Student: The target is a nucleotidyltransferase, and the site is a mostly helical surface with a few loop residues. The target sequence is: MAKDDFFRKELVAELRRIELMMKRAETIEKKIYYFSAAYGITGRTLRYSFAEDYLLADFVLNTSYNGLMERFKRLRSGDATVELEPVHFERIQDGLRMLADAFESETSILAPLEQILTAMYATTGPGNYLREKGQLNL

The binder is a nanobody, numbered sequentially along its chain, and it starts as: QLQLVESGGGLVQAGGSMRLSCAASGFSDDDWMGWHRQAPGKQRELVAKIQDGKTDADDSVKGRFTISRDNTKNTVYLQMNSLKVEDTAVYYCAALAYERNRIRLYWGQGTQVTVSS

Modelled complex:
């Protein structure tokens, strides 16, 4: 219990720091770089607590980081279907703030996590791979 | 249809090996998959996870247990080597997926692993 509370407070502090660093970052590359620290935090937290919330956070932050990196690489190679716009990063940043708030207040983290993933999947327009994972052709 | 079905548990002597399988129909390569275990009187704990080819394992099993995924068979494996009595537990396969703006957590029914000395 005391150990779990300590890791939650560390996680909250790190998420708030990451959100601020992303907001201040001058480039898309730096924004994604700072976001990668959120991915690292959940992996470390899972070594000490396997609460469902940390599993959910690890899933979302890992998926979002990998997606953002993939889109960034495509953008740099000239793929015109990639839309890494300020609004997508603003939504992710707001999602991180809401996530930190939810961890701190011990309320549901699902809405902030779903906002982060949805913003990441919106970084390429309709008819690209971004939506395939959420719209299975069965 | 999204579904997790475990197999491969049973009785094994300490120092032995066992491989658990989880048939994971309908999940994509970037979905989070994991093996958890629950020993008597303890909380369920994550043993190993895999997502997008990247794996990790709890420190207590690192070097002994390996999670892997065969996407051509839609199956996730847990290879357990150098088994100890402490590894005795019900082992559960789990998956997290994102569909239509919703996150969903899926669990298998569990398979018993008993390690005898």
């Amino acid at each position: 219990m005391a150990k779990d509370d300590f890791f939650r407070k560390e996680l909250v502090a790190e998420l708030r720091r990451i959100e601020l660093m992303m907001k201040r970052a001058e480039t898309i590359e730096k924004k994604i770089y700072y976001f990668s620290a959120a991915y690292g935090i959940t992996g470390r937290t899972l070594r000490y607590s396997f609460a469902e919330d940390y599993l959910l956070a690890d899933f979302v932050l890992n998926t979002s980081y990998n997606g953002l990196m993939e889109r960034f690489k495509r953008l740099r190679s000239g793929d015109a279907t990639v839309e890494l716009e300020p609004v997508h990063f603003e939504r992710i940043q707001d999602g991180l703030r809401m996530l930190a708030d939810a961890f701190e207040s011990e309320t549901s983290i699902l809405a902030p996590l779903e906002q982060i993933l949805t913003a990441m999947y919106a970084t390429t327009g309709p008819g690209n791979y971004l939506r395939e994972k959420g719209q299975l052709n069965l | 249809q999204l579904q997790l079905v475990e197999s491969g548990g049973g009785l094994v002597q300490a120092g032995g090996s066992m491989r658990l399988s989880c048939a994971a129909s309908g999940f994509s390569d970037d979905d989070w998959m994991g093996w958890h275990r629950q020993a008597p009187g303890k909380q369920r704990e994550l043993v190993a996870k895999i997502q997008d080819g990247k794996t990790d394992a709890d420190d207590s099993v690192k070097g002994r247990f390996t999670i892997s995924r065969d996407n051509t068979k839609n199956t996730v494996y847990l290879q357990m080597n150098s088994l100890k009595v402490e590894d005795t537990a019900v082992y559960y396969c789990a998956a997290l997926a994102y569909e239509r703006n919703r996150i969903r957590l899926y669990w298998g029914q569990g398979t018993q692993v008993t390690v005898s000395s």

How does it sit on the site?

Tutor: Every structure and outcome here is a computational prediction, with no assay behind it. The binder's CDR3 loop lies against hydrophobic target residues, including L55, L56, F59 and L117. CDR1 and CDR2 reach polar ones such as D58, T63 and K133, while the framework meets target F50.

Student: The first step is K49F, in CDR2, where the lysine forms a salt bridge with target D58. What happens?

Tutor: It is predicted to be very harmful, so the starting design stays. No reliable binding pose emerges. Phenylalanine cannot pair with a carboxylate, and it probably leaves target D58 beside a greasy ring with its charge unbalanced.

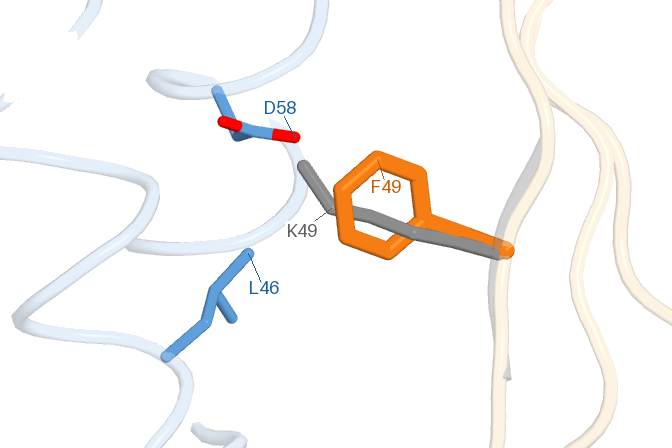
Binder mutation K49F is overlaid on the earlier pose near target L46 and D58, with the old side chain gray, the new one orange and target residues blue. Dashes in these pictures mark polar contacts in a single prediction; the description keeps to bonds found in a majority of the models.

Student: What about R100G in CDR3? The arginine's backbone hydrogen-bonds to the backbone of target G134.

Tutor: The predicted effect is strongly negative, and the mutation is dropped. The binder can no longer be placed with confidence. Glycine could make the same backbone bond, but its flexibility may loosen the loop that presents it.

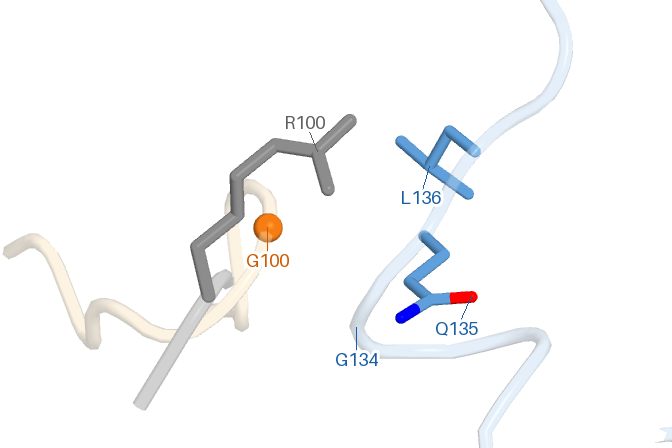
R100G is superimposed on the earlier pose beside target G134, Q135 and L136.

Student: Also in CDR3, Y98 rests against target F59, L117 and Y121 and hydrogen-bonds to T118. How does Y98I fare?

Tutor: It is expected to hurt, so tyrosine stays. The pose is too uncertain to describe new contacts, but isoleucine has neither the ring nor the hydroxyl, and either loss could matter.

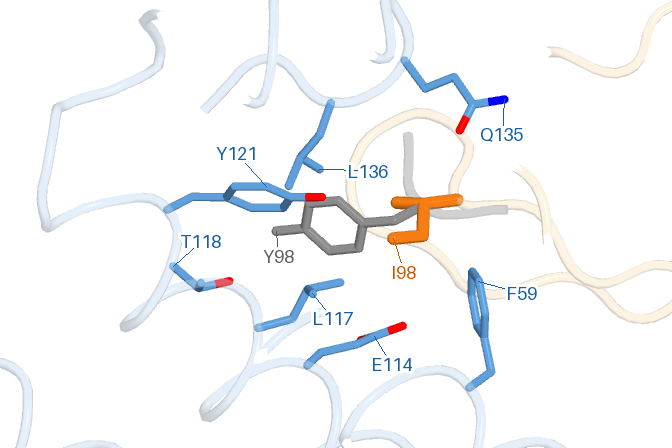
Y98I is shown among target residues including F59, L117, T118 and Y121.

Student: W32Y changes a CDR1 tryptophan that lies against target L55 and F59 and hydrogen-bonds to D58. What is the prediction?

Tutor: It is predicted to boost binding, and this becomes the best design so far. Y32 keeps both packing partners but gives up the hydrogen bond. Elsewhere, binder D31 gains a salt bridge to target K133, and binder H36 and R44 settle against target L55 and F50, respectively. The smaller ring may let the surrounding surface seat more closely.

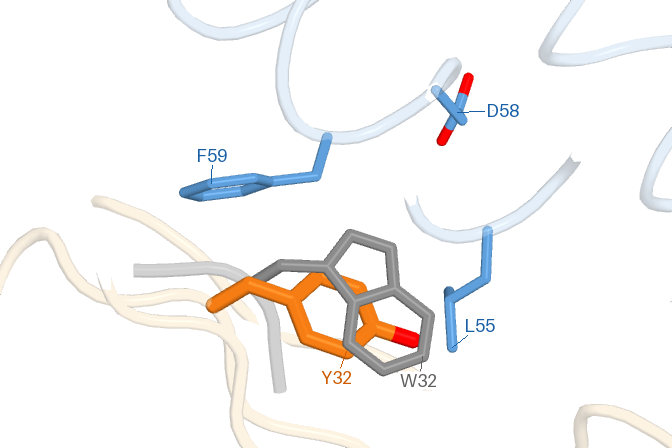
W32Y appears with target L55, D58 and F59.

Student: With Y32 in place, the next step pairs L96I and L105A in CDR3. Binder L96 contacts target L55, L56 and F59, and binder L105 contacts target E52.

Tutor: The pair is predicted to be harmless but brings no gain, so it is not kept. Both new residues retain the old partners, which may explain the tie, although opposing effects could also cancel.

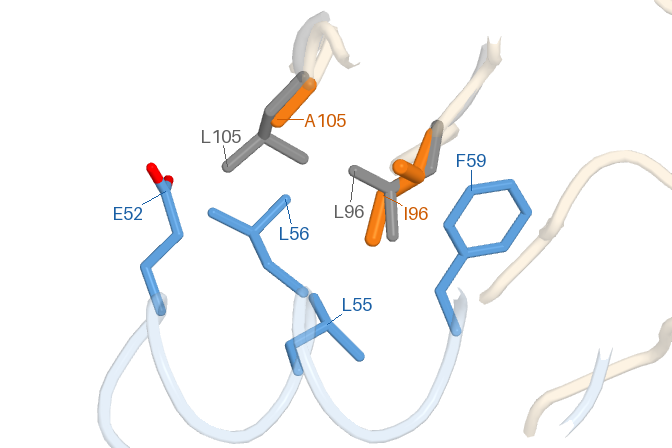
L96I and L105A are drawn with target E52, L55, L56 and F59.

Student: And Y98L? In this design the tyrosine touches target L117 and Y121 and hydrogen-bonds to T118.

Tutor: That is predicted to diminish binding sharply, and it is discarded. L98 touches target F59 and L117, losing Y121 and the bond to T118. A new contact between binder L46 and target L46 does not compensate. This spot seems to need more than hydrophobic bulk.

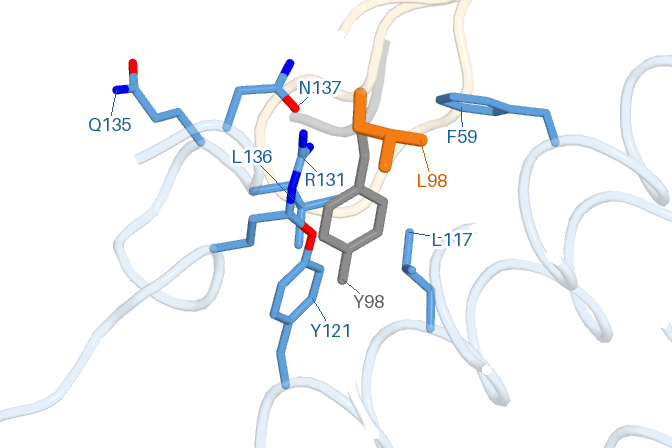
Y98L is shown with nearby target residues, including F59, L117 and Y121.

Student: N101Y and R102N come together in CDR3. Binder N101 only grazes target E114 and T118, and binder R102 grazes the same glutamate.

Tutor: Their predicted effect is negative, and neither carries forward. Y101 now leans on target T118, while N102 remains marginal at target E114. Added bulk or lost positive charge near that glutamate could be responsible, but the pair does not separate them.

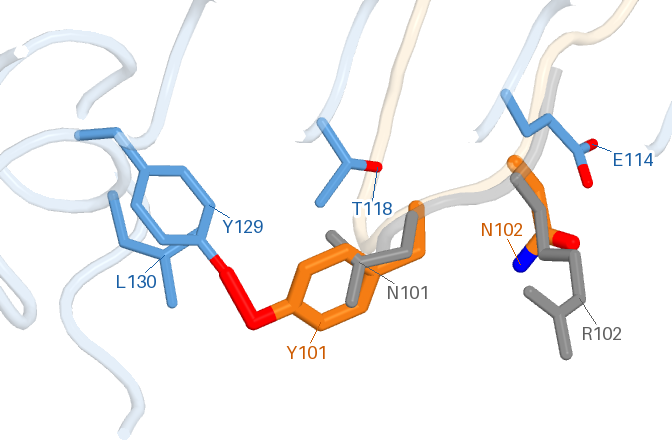
N101Y and R102N appear beside target E114, T118, Y129 and L130.

Student: What about D52N with N101G? D52, in CDR2, has no lasting target contact, and N101 just brushes target E114 and T118.

Tutor: Together they are predicted to be helpful, and both join Y32 in the best design so far. N52 still has no steady partner, G101 only skims target E114, T118 and Q135, and binder D30 loses its salt bridge to target K133. These contacts do not explain the gain, and neither mutation can take sole credit.

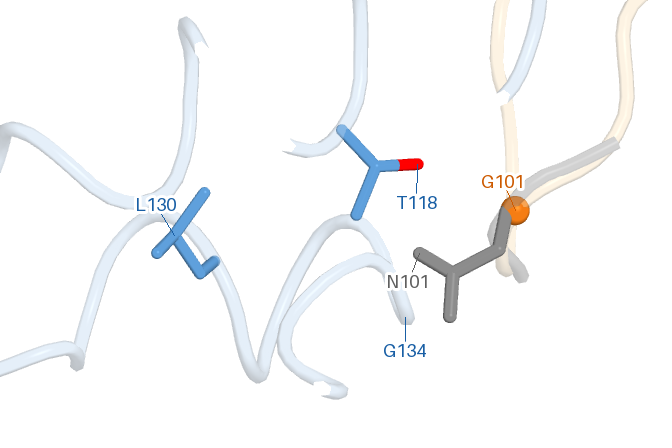
N101G is pictured near target T118, L130 and G134.

Student: Y98L comes up on this new background. The tyrosine now contacts target L117, Y121 and Q135, hydrogen-bonds to T118, and bonds to Q135 through its backbone.

Tutor: Again it is expected to hurt badly, and Y98 remains. Leucine keeps target L117 and Y121 but neither hydrogen bond. The pose shifts, with binder Q51 losing its bond to target T63 and binder W107 leaving target F50. The tyrosine may help orient the whole nanobody.

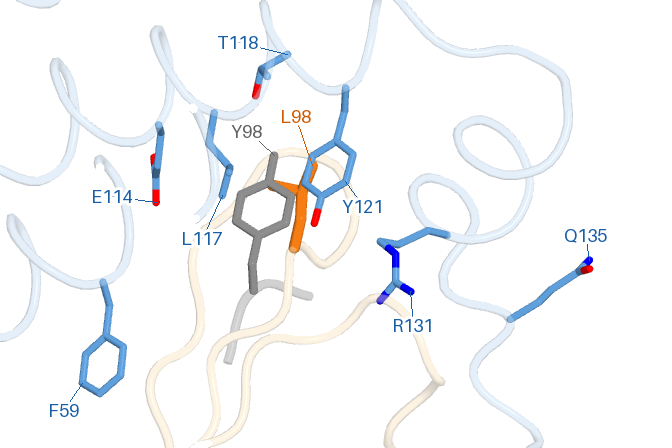
Y98L is displayed among target residues including L117, T118, Y121 and Q135.

Student: I103A alters a CDR3 residue nestled against target F59, V60, L113 and E114, with a backbone hydrogen bond to E114. What follows?

Tutor: It is predicted to be very harmful and is set aside. There is no trustworthy pose. Alanine's lone methyl group probably cannot cover the hydrophobic patch that isoleucine buries.

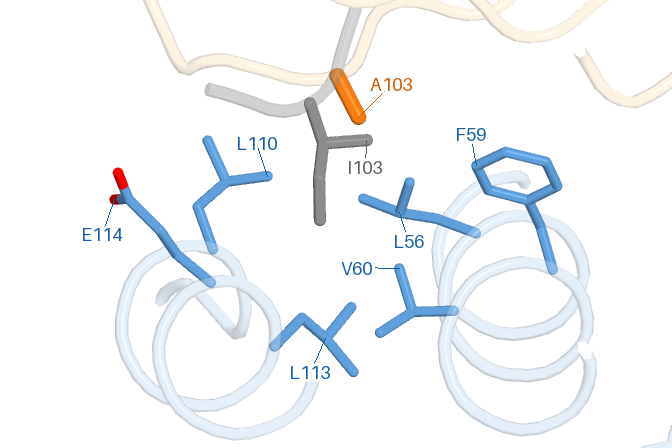
I103A is shown with target L56, F59, V60, L110, L113 and E114.

Student: In CDR2, Q51 hydrogen-bonds to target T63. What does Q51S do?

Tutor: It is predicted to diminish binding, so glutamine stays. Serine keeps that bond, and binder Q43 gains one to the backbone of target F50. However, binder D56 loses a salt bridge to target R47, binder L96 leaves target L55, and binder Y98 loses its backbone bond to target Q135. Perhaps reaching the same partner with a shorter side chain disturbs the fit elsewhere.

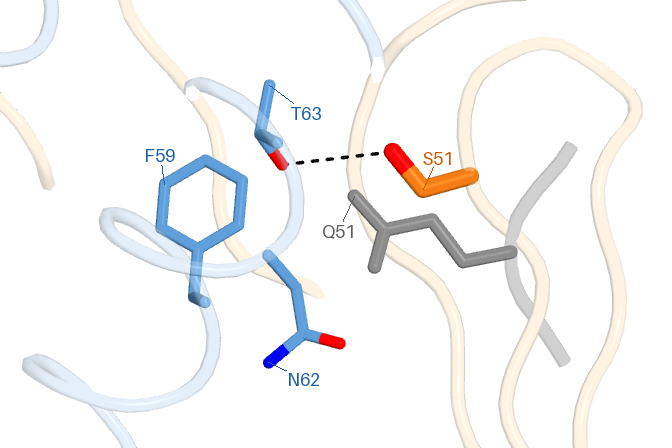
Q51S appears next to target F59, N62 and T63.

Student: Next, D30T accompanies Y98I. D30, in CDR1, lightly touches target F59, T63, Y121 and Y129. Y98 has its packing around target L117 and Y121 and its bonds to T118 and Q135.

Tutor: The combination is expected to hurt and is not adopted. T30 only brushes target F59, and I98 contacts target F59, L117 and Y121 without hydrogen bonds. Binder Q51 gains contact with target F59, but binder L96 leaves target L56 and binder I103 loses its bond to target E114. Y98I is the likelier cause, given its earlier result alone.

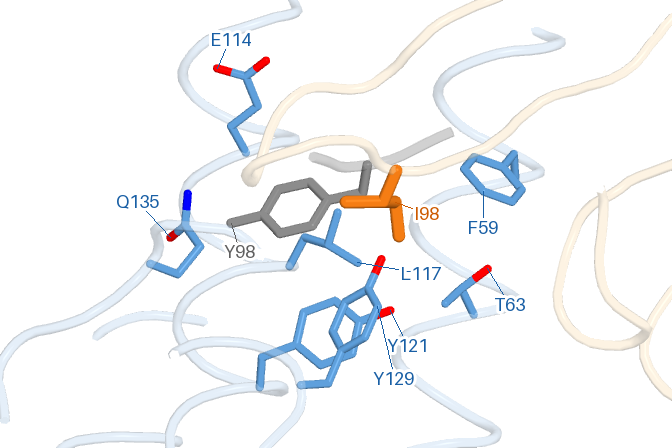
Y98I is drawn with target residues including F59, L117, Y121 and Q135.

Student: E99D shortens a CDR3 glutamate that has only a glancing contact with target K133. Does it matter?

Tutor: The predicted effect is neutral, and E99 is retained. D99 has no consistent partner. Binder D30 gains a hydrogen bond to target Y121, while binder Y98 loses its backbone bond to target Q135. A peripheral position plausibly tolerates either acid.

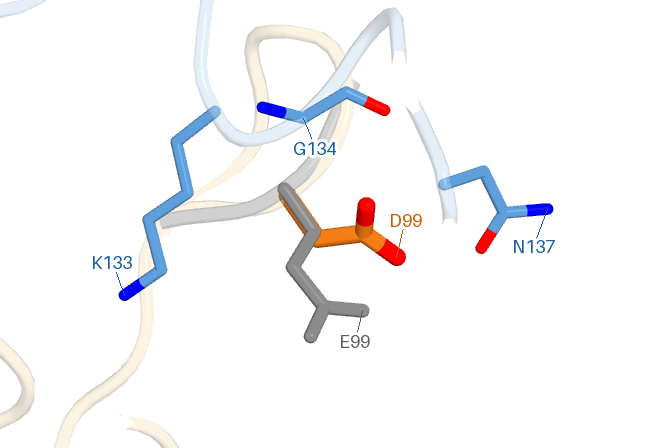
E99D is pictured with target K133, G134 and N137.

Student: And R102K? In the best design so far, this arginine forms a salt bridge with target E114.

Tutor: It is predicted to be harmless, with no advantage, so arginine stays. Lysine keeps the salt bridge, suggesting that either positive side chain serves. Binder D30 also picks up a hydrogen bond to target Y121 and a salt bridge to target K133.

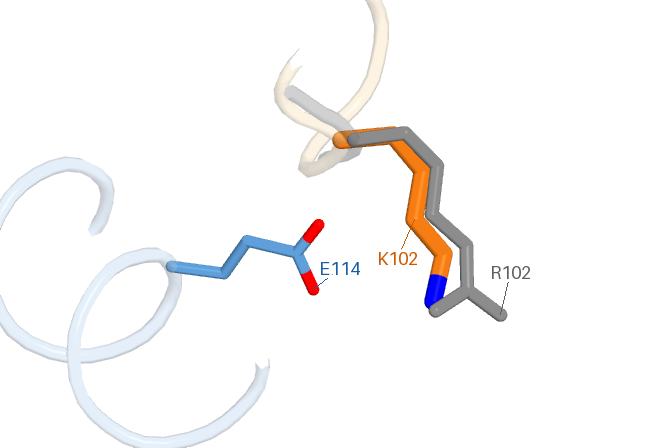
R102K is shown beside target E114.

Student: Now L96I comes alone, at the leucine that sits against target L55, L56 and F59.

Tutor: It is expected to help, and it enters the best design so far. I96 has the same partners. Binder D56 loses its bridge to target R47, binder Y98 its backbone bond to target Q135, and binder I103 its contact with target F59, so the contacts do not account for the gain. Branching closer to the backbone may fit or steady this spot better. The earlier tie could reflect L105A or the different background.

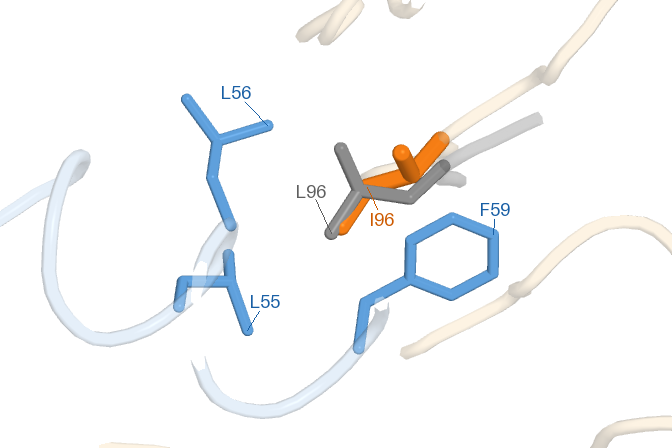
L96I appears against target L55, L56 and F59.

Student: What of I96M with R102S? I96 contacts target L55, L56 and F59, and R102 pairs with target E114.

Tutor: The predicted effect is strongly negative, and both are dropped. M96 keeps the same partners, but S102 hardly reaches target E114. Binder S28 gains a hydrogen bond to target K133, and binder I103 gains contacts with target F59 and V60. The lost salt bridge is a plausible cause, though methionine's flexibility could also carry a cost.

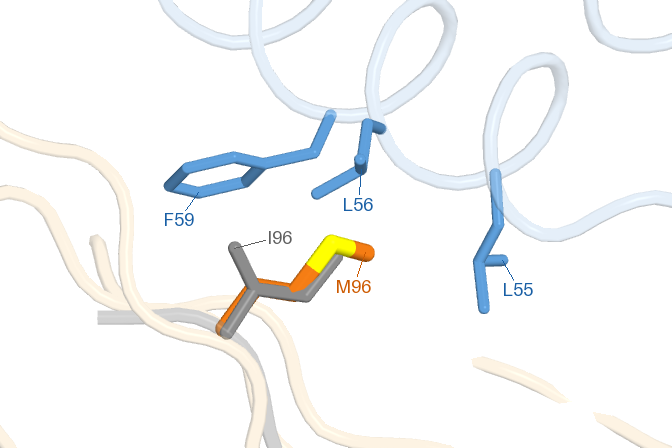
I96M is displayed with target L55, L56 and F59.

Student: D30Q is paired with I103V. Here D30 forms a salt bridge with target K133, while I103 contacts target L113, E114 and L117 and bonds to E114 through its backbone.

Tutor: Predicted binding is about unchanged, so the pair is not kept. Q30 makes only faint contacts, without the salt bridge. V103 keeps the backbone bond and lies against target F59, V60 and E114, and binder L105 gains target L55. Valine seems to preserve enough hydrophobic bulk where alanine does not.

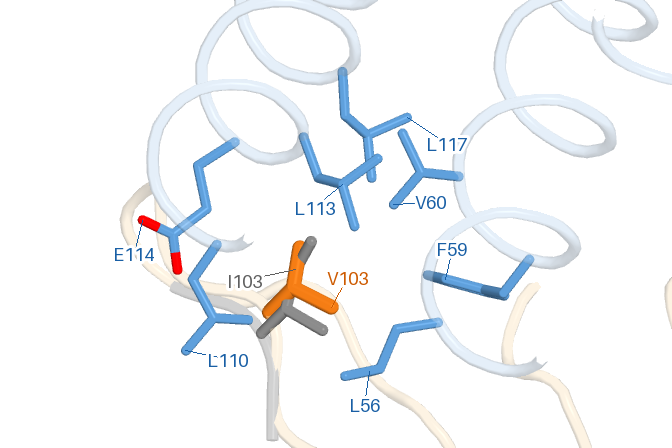
I103V is drawn among target residues including F59, V60, L113 and E114.

Student: Which design is best overall?

Tutor: The one carrying W32Y, D52N, L96I and N101G. It is predicted to bind far better than the starting design, with a confidently modelled interface. Its sequence is: QLQLVESGGGLVQAGGSMRLSCAASGFSDDDYMGWHRQAPGKQRELVAKIQNGKTDADDSVKGRFTISRDNTKNTVYLQMNSLKVEDTAVYYCAAIAYERGRIRLYWGQGTQVTVSS

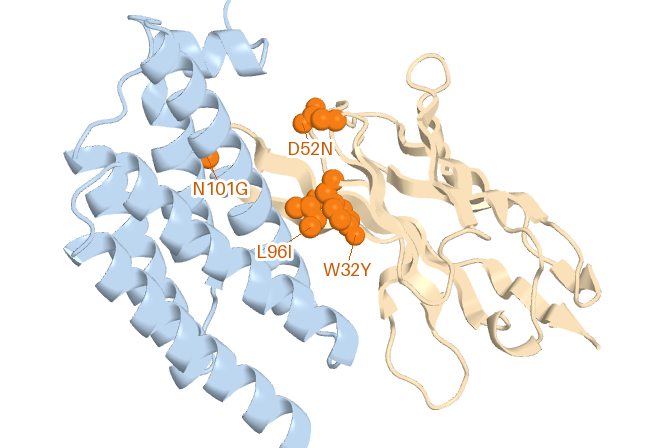
The final complex shows the target in pale blue and the binder in pale orange, with side chains that differ from the start as orange spheres.

Student: So what does this target want from a binder?

Tutor: The predictions favor well-fitted hydrophobic side chains on target L55, L56 and F59: tyrosine over tryptophan at binder position 32, and isoleucine over leucine at 96. Binder position 103 suits a branched hydrophobic residue, isoleucine or apparently valine. At 98 they favor tyrosine, which both covers target L117 and Y121 and hydrogen-bonds to T118.

Around that core, they favor binder K49 opposite target D58, arginine or lysine at binder 102 opposite target E114, and binder Q51 at target T63. Binder N52 and G101 are supported only as a pair, while positions 30 and 99 appear more tolerant.

The binder changes they argue against are phenylalanine at 49, serine at 51, leucine or isoleucine at 98, glycine at 100 and alanine at 103.